# Reworking a minibinder against a Nevskia oxidative damage protection protein

The target was an oxidative damage protection protein from Nevskia, possibly a single domain of it.

Target sequence: MEAEGLPRPPVPGDLGQRIYEQVSKQAWAEWIAHQTRLINEMRLSLAEAESRKLLMTELEKFFFGGGELTKTSYIPPKKA

The starting design was a 78-residue minibinder: GEFSEEEEELIEAAAKAYKEDGEEFRRLLRRLVRQRVPVSDKEVDELVEFFPYQYVDVEDEEEVAERLRFFLRSLRRR

The two are predicted to dock like this:
Amino acid sequence: MEAEGLPRPPVPGDLGQRIYEQVSKQAWAEWIAHQTRLINEMRLSLAEAESRKLLMTELEKFFFGGGELTKTSYIPPKKA
Amino acid sequence: GEFSEEEEELIEAAAKAYKEDGEEFRRLLRRLVRQRVPVSDKEVDELVEFFPYQYVDVEDEEEVAERLRFFLRSLRRR
Repeated sequence: MEAEGLPRPPVPGDLGQRIYEQVSKQAWAEWIAHQTRLINEMRLSLAEAESRKLLMTELEKFFFGGGELTKTSYIPPKKA
Repeated sequence: GEFSEEEEELIEAAAKAYKEDGEEFRRLLRRLVRQRVPVSDKEVDELVEFFPYQYVDVEDEEEVAERLRFFLRSLRRR
């Protein structure tokens, strides 16, 4: 993934390492856009540890839980 | 748009520091976080590290500043 990957793990721990190894820069940008929508729609406060934990759970689901296919390469917008 | 003049100056200074001076970036972000929410020192440290982890591939200074504004707004939502 080095041609299109991230420059370093984007979160700490095992999840960050998995993302670093498998997720392109473009796919990460799609997650960031999704995270922005989650924060806004659910009115999450990033100051609360529960909000940050929820976002980490959603991050893992986004790339590795449901669907499983969105993490392999750039995928054109599917309309969410 | 809803930041004080001081906050905007700190945001722009942090955006300039983000890529070249990580210690200065963290110091400025620490000030910004403390101005927006009453958090413990431990929580401040966690928040200050959350940003650079999330935005590892942002290189444009103007985009860093916009991401900082979003991040700081997100601290005060309930």

The target's site comprised an N-terminal loop (L6, P7, R8, P10), a helical face (K25, W28, I32, Q35, T36, I39, N40), a second loop (L44 to A47) and the helix after it (A49, R52, L55).

All structures and binding outcomes here were computed predictions, not measurements. Each step made substitutions in the incumbent, the best binder so far, and was judged against it.

## Step 1: D57N and F70P

Binder loop residue D57 formed a salt bridge with target K25, while F70, in helix 4, lay against target T36 and I39. The pair was predicted to impair binding severely, and no reliable pose emerged. Proline may have disrupted the helix, though the lost charge could also have mattered.

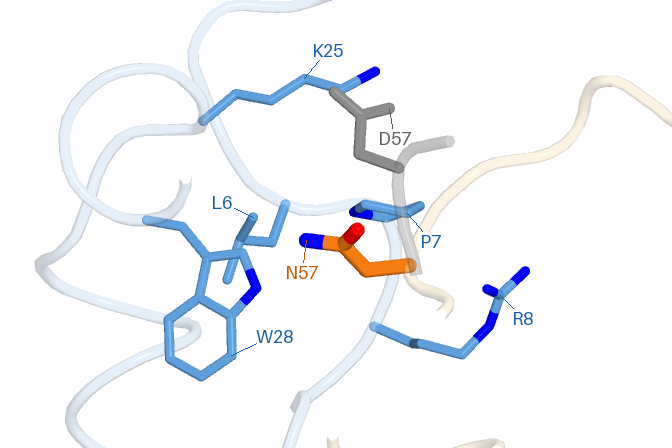
D57N near target K25 and W28, with the old side chain gray, the new one orange and target residues blue. Dashes in these pictures mark polar contacts in a single prediction; the discussion ignores those that don't recur across predictions.

## Step 2: L47K and L75E

L47, in binder helix 3, touched target A47 and R52. L75, in helix 4, touched target L46 and A47 and made a backbone hydrogen bond to S45. These substitutions were predicted to impair binding greatly. The binder could not be placed with confidence, plausibly because partly burying charges in place of leucines is costly.

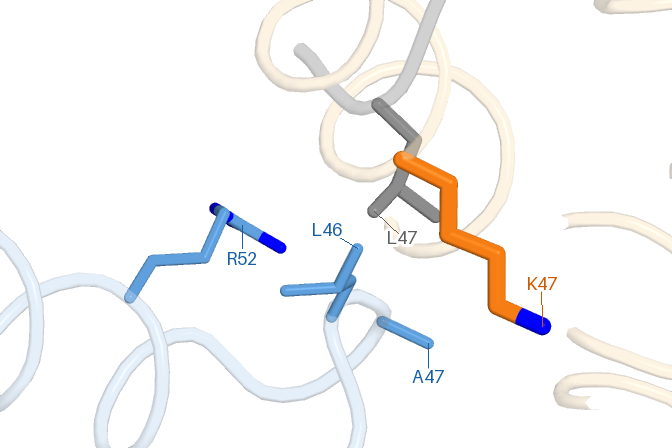
L47K beside target L46, A47 and R52.

## Step 3: Q54M and E59D

Q54, in helix 3, hydrogen-bonded to target Q35 and made a backbone hydrogen bond to W28; binder loop residue E59 had no stable partner. Predicted binding was essentially unchanged, so the incumbent stayed. M54 rested against target Q35 and L46, perhaps trading polar bonds for packing of similar value.

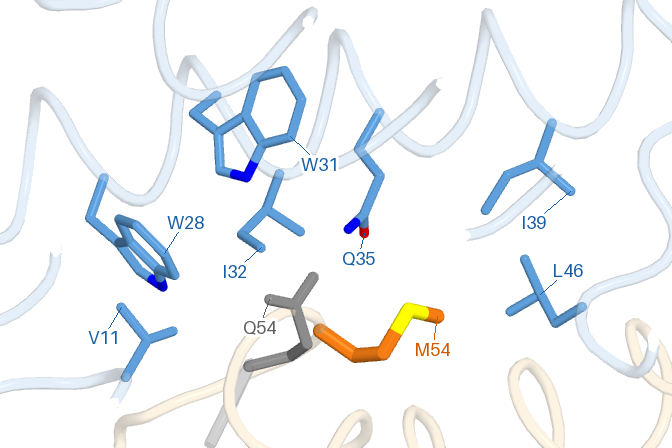
Q54M among target W28, Q35 and L46.

## Step 4: L75A and R78E

L75 sat against the target's S45 to A47 stretch, and the binder's terminal R78 grazed target R43. The changes were predicted to impair binding. A75 kept target S45 and L46 but lost A47, and E78 made no lasting contact. Alanine was probably too short to cover that loop.

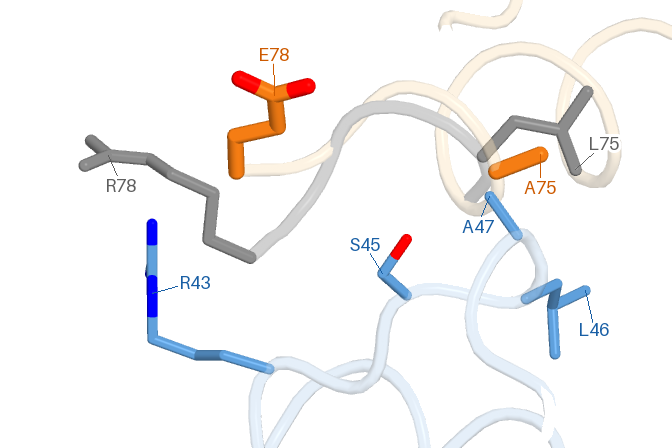
L75A and R78E with target R43, S45, L46 and A47.

## Step 5: Y53G and Q54M

In helix 3, Y53 leaned on target P10, V11 and P12, and Q54 bonded to target W28 and Q35. This combination was predicted to improve binding and became the incumbent.

G53 only brushed the target, and M54 kept the backbone bond to target W28. Meanwhile, binder F50 reached target L55 and binder V56 reached target W28. Since Q54M had been neutral alongside E59D, removing the tyrosine may have let its neighbors settle closer, although glycine was never tested alone.

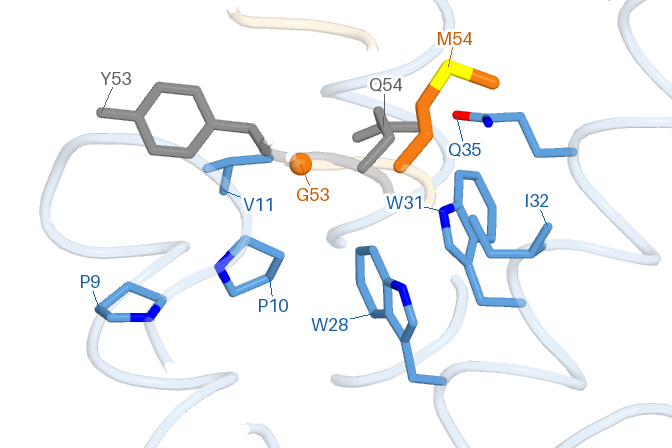
Y53G and Q54M near target P10, V11, W28 and Q35.

## Step 6: L47M and L75A

Both leucines touched target A47, with L47 also meeting target R52 and L75 meeting target S45 and L46. Replacing them was predicted to impair binding. M47 lost target R52 and A75 only skimmed the loop, suggesting that the leucines fitted this surface more closely.

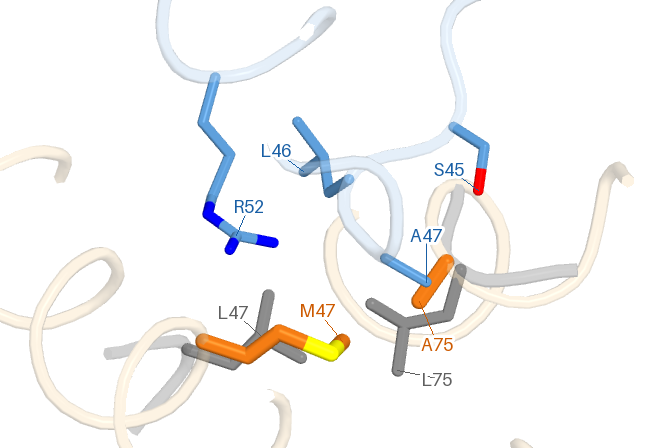
L47M and L75A around target S45, L46, A47 and R52.

## Step 7: L47V and S74I

L47 spanned target A47 and R52, while S74, in helix 4, sat against target L46 and shared a backbone-to-backbone hydrogen bond with it. The pair was predicted to impair binding sharply. V47 retained only target R52. I74 touched target I39 and L46, but the backbone bond disappeared and binder F70 lost target I39. The bulkier isoleucine may have pushed the backbones apart.

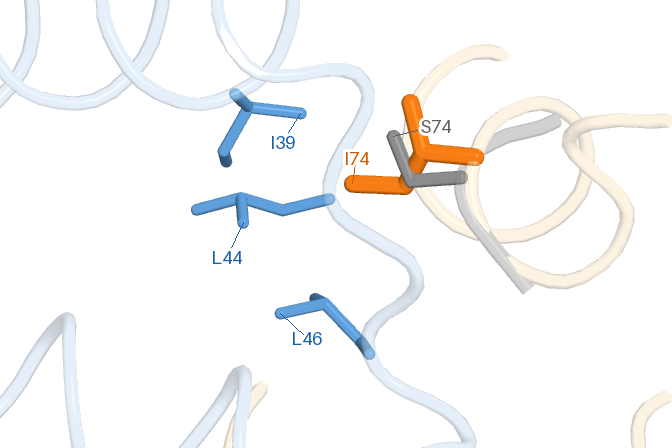
S74I beside target I39, L44 and L46.

## Step 8: F70R and L75P

F70 covered target T36 and I39, and L75 held the target's second loop. A large impairment of binding was predicted, with no trustworthy pose. A charge on a mostly nonpolar patch and a proline in helix 4 were both plausible causes.

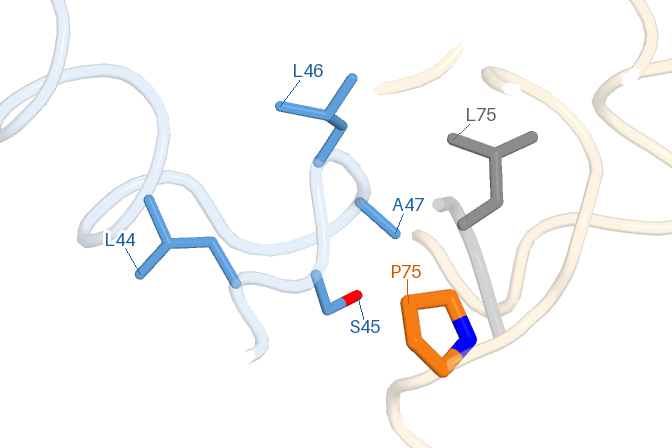
L75P near target L44 to A47, with the variant laid onto the earlier design's pose.

## Step 9: F50D and M54R

F50, in helix 3, nestled among target L46, R52 and L55, and M54 made its backbone bond to target W28. Together the substitutions were predicted to impair binding heavily. D50 scarcely reached target R52, whereas R54 kept its bond and added one to target Q35. Losing the aromatic packing probably outweighed that gain.

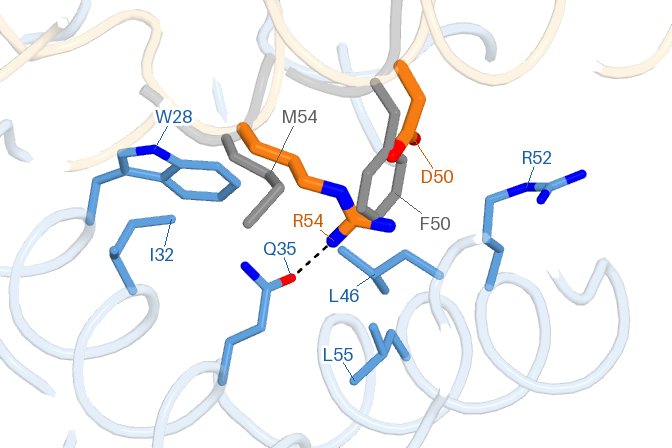
F50D and M54R with target W28, Q35, L46, R52 and L55.

## Step 10: E20R and D57A

E20, in helix 1, had no persistent target contact. D57 still touched target K25, though without the original salt bridge. The pair was predicted to improve binding, and both were carried forward.

R20 remained unengaged, A57 lightly touched target L6, K25 and W28, and binder F70 gained target N40. A small nonpolar residue may have suited the area better than a carboxylate, but the shift in overall charge could also have contributed.

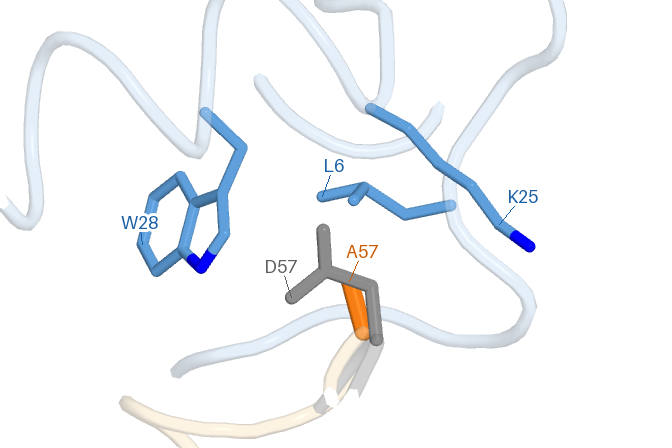
D57A near target L6, K25 and W28.

## Step 11: S74A and L75A

These neighbors made backbone bonds to target L46 and S45, respectively. The double alanine was predicted to impair binding. A74 preserved its bond, but A75 made only glancing contacts and binder L47 lost target R52. New hydrogen bonds from binder R77 to the target backbone at I39 and L44 apparently did not compensate.

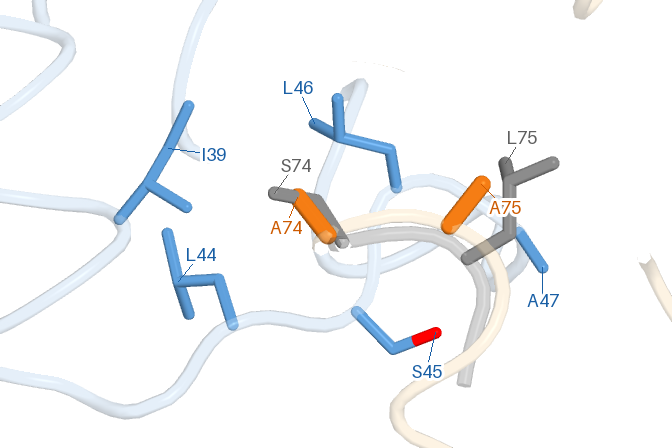
S74A and L75A against target I39 and L44 to A47.

## Step 12: R67M and L75M

R67, in helix 4, grazed target I32 and T36, while L75 covered target L46 and A47. The methionines were predicted to impair binding greatly. M67 had no regular partner, and M75 kept target S45 and A47 but lost L46. Leucine's branched shape may have mattered beyond its hydrophobicity.

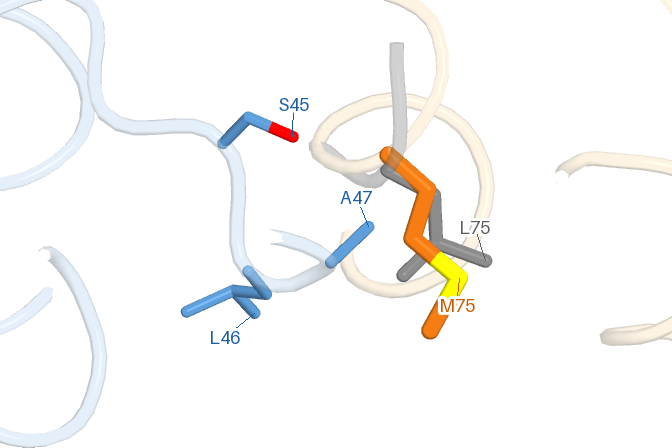
L75M beside target S45, L46 and A47.

## Step 13: D45R and L75A

Binder D45, in helix 3, had no stable contact; L75 lay along the target's second loop. Here the prediction was severely impaired binding. R45 found no partner, A75 hardly met the loop, and binder L47 shifted from target R52 to L46. The contacts did not explain why this cost more than step 11.

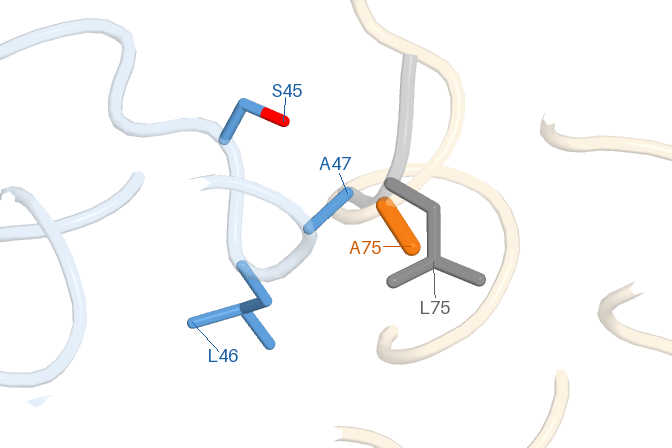
L75A with target S45, L46 and A47.

## Step 14: K42R and S74A

K42, in helix 3, did not consistently touch the target, and S74 paired with the backbone of target L46. The substitutions were predicted to impair binding. R42 stayed free, A74 kept serine's contacts, and binder R77 gained target R43, leaving the loss unexplained.

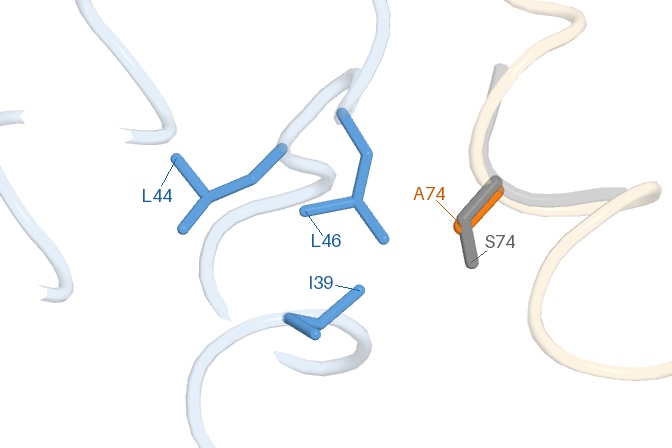
S74A near target I39, L44 and L46.

## Step 15: V56A and F71A

Binder loop residue V56 fitted among target L6, P7, R8 and W28, and F71, in helix 4, met target L46. Trimming both was predicted to impair binding strongly. Each alanine kept only a faint contact. Binder M54 also lost its bond to target W28, and binder E59 its salt bridge to target K25, suggesting that the lost packing had supported nearby polar interactions.

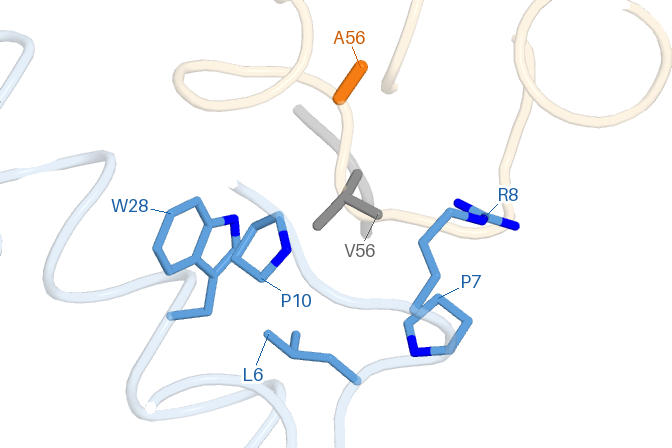
V56A among target L6, P7, R8, P10 and W28.

## Step 16: G53Y and S74A

G53 lightly touched target P10 and W28, while S74 bonded to target L46. The pair was predicted to impair binding by a wide margin. A74 kept its contacts. Y53 reached target V11, P12, M56 and L59 and made a backbone bond to Q35, but binder L47 lost target A47 and binder Y55 lost target I32. Because S74A had cost less alongside K42R, the tyrosine probably added damage by shifting helix 3.

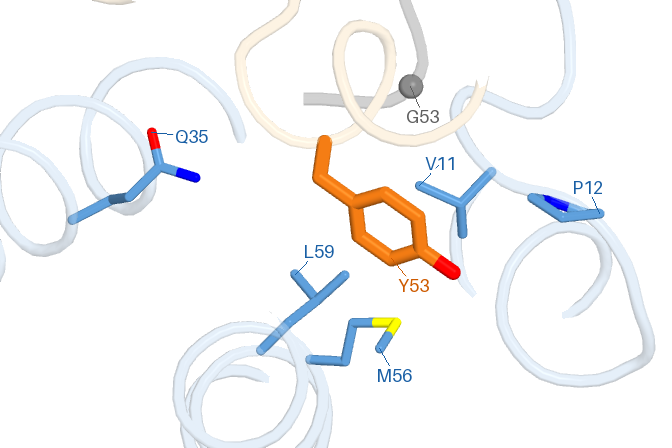
G53Y near target V11, P12, Q35, M56 and L59, with the old binder laid onto the new pose.

## What this target wants from a binder

The best design came from step 10 and carried E20R, Y53G, Q54M and D57A. It was predicted to bind far better than the start, with a confidently modelled interface.

Final sequence: GEFSEEEEELIEAAAKAYKRDGEEFRRLLRRLVRQRVPVSDKEVDELVEFFPGMYVAVEDEEEVAERLRFFLRSLRRR

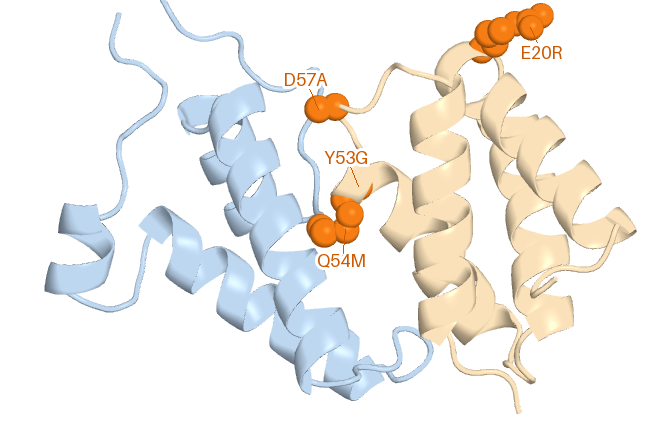
The final complex, with the target pale blue, the binder pale orange and side chains that differ from the start as orange spheres.

Substitutions came in pairs, so preferences at single positions remained inferences. The predictions favored a hydrophobic cluster around target L46, A47 and R52, built from binder leucines at 47 and 75 and phenylalanines at 50 and 71. They also favored keeping binder S74, with its backbone bond to target L46, and binder F70 over target T36, I39 and N40.

Near target W28 and the N-terminal loop, they favored binder glycine at 53, valine at 56 and alanine at 57, with M54 keeping its backbone bond. Salt bridges completed the interface, from binder E43 and E46 to target R52 and from binder E59 to target K25.

The predictions argued against charging or shrinking the hydrophobic anchors, putting proline in helix 4, adding bulk at binder positions 53 or 74, and replacing binder L75, even with methionine.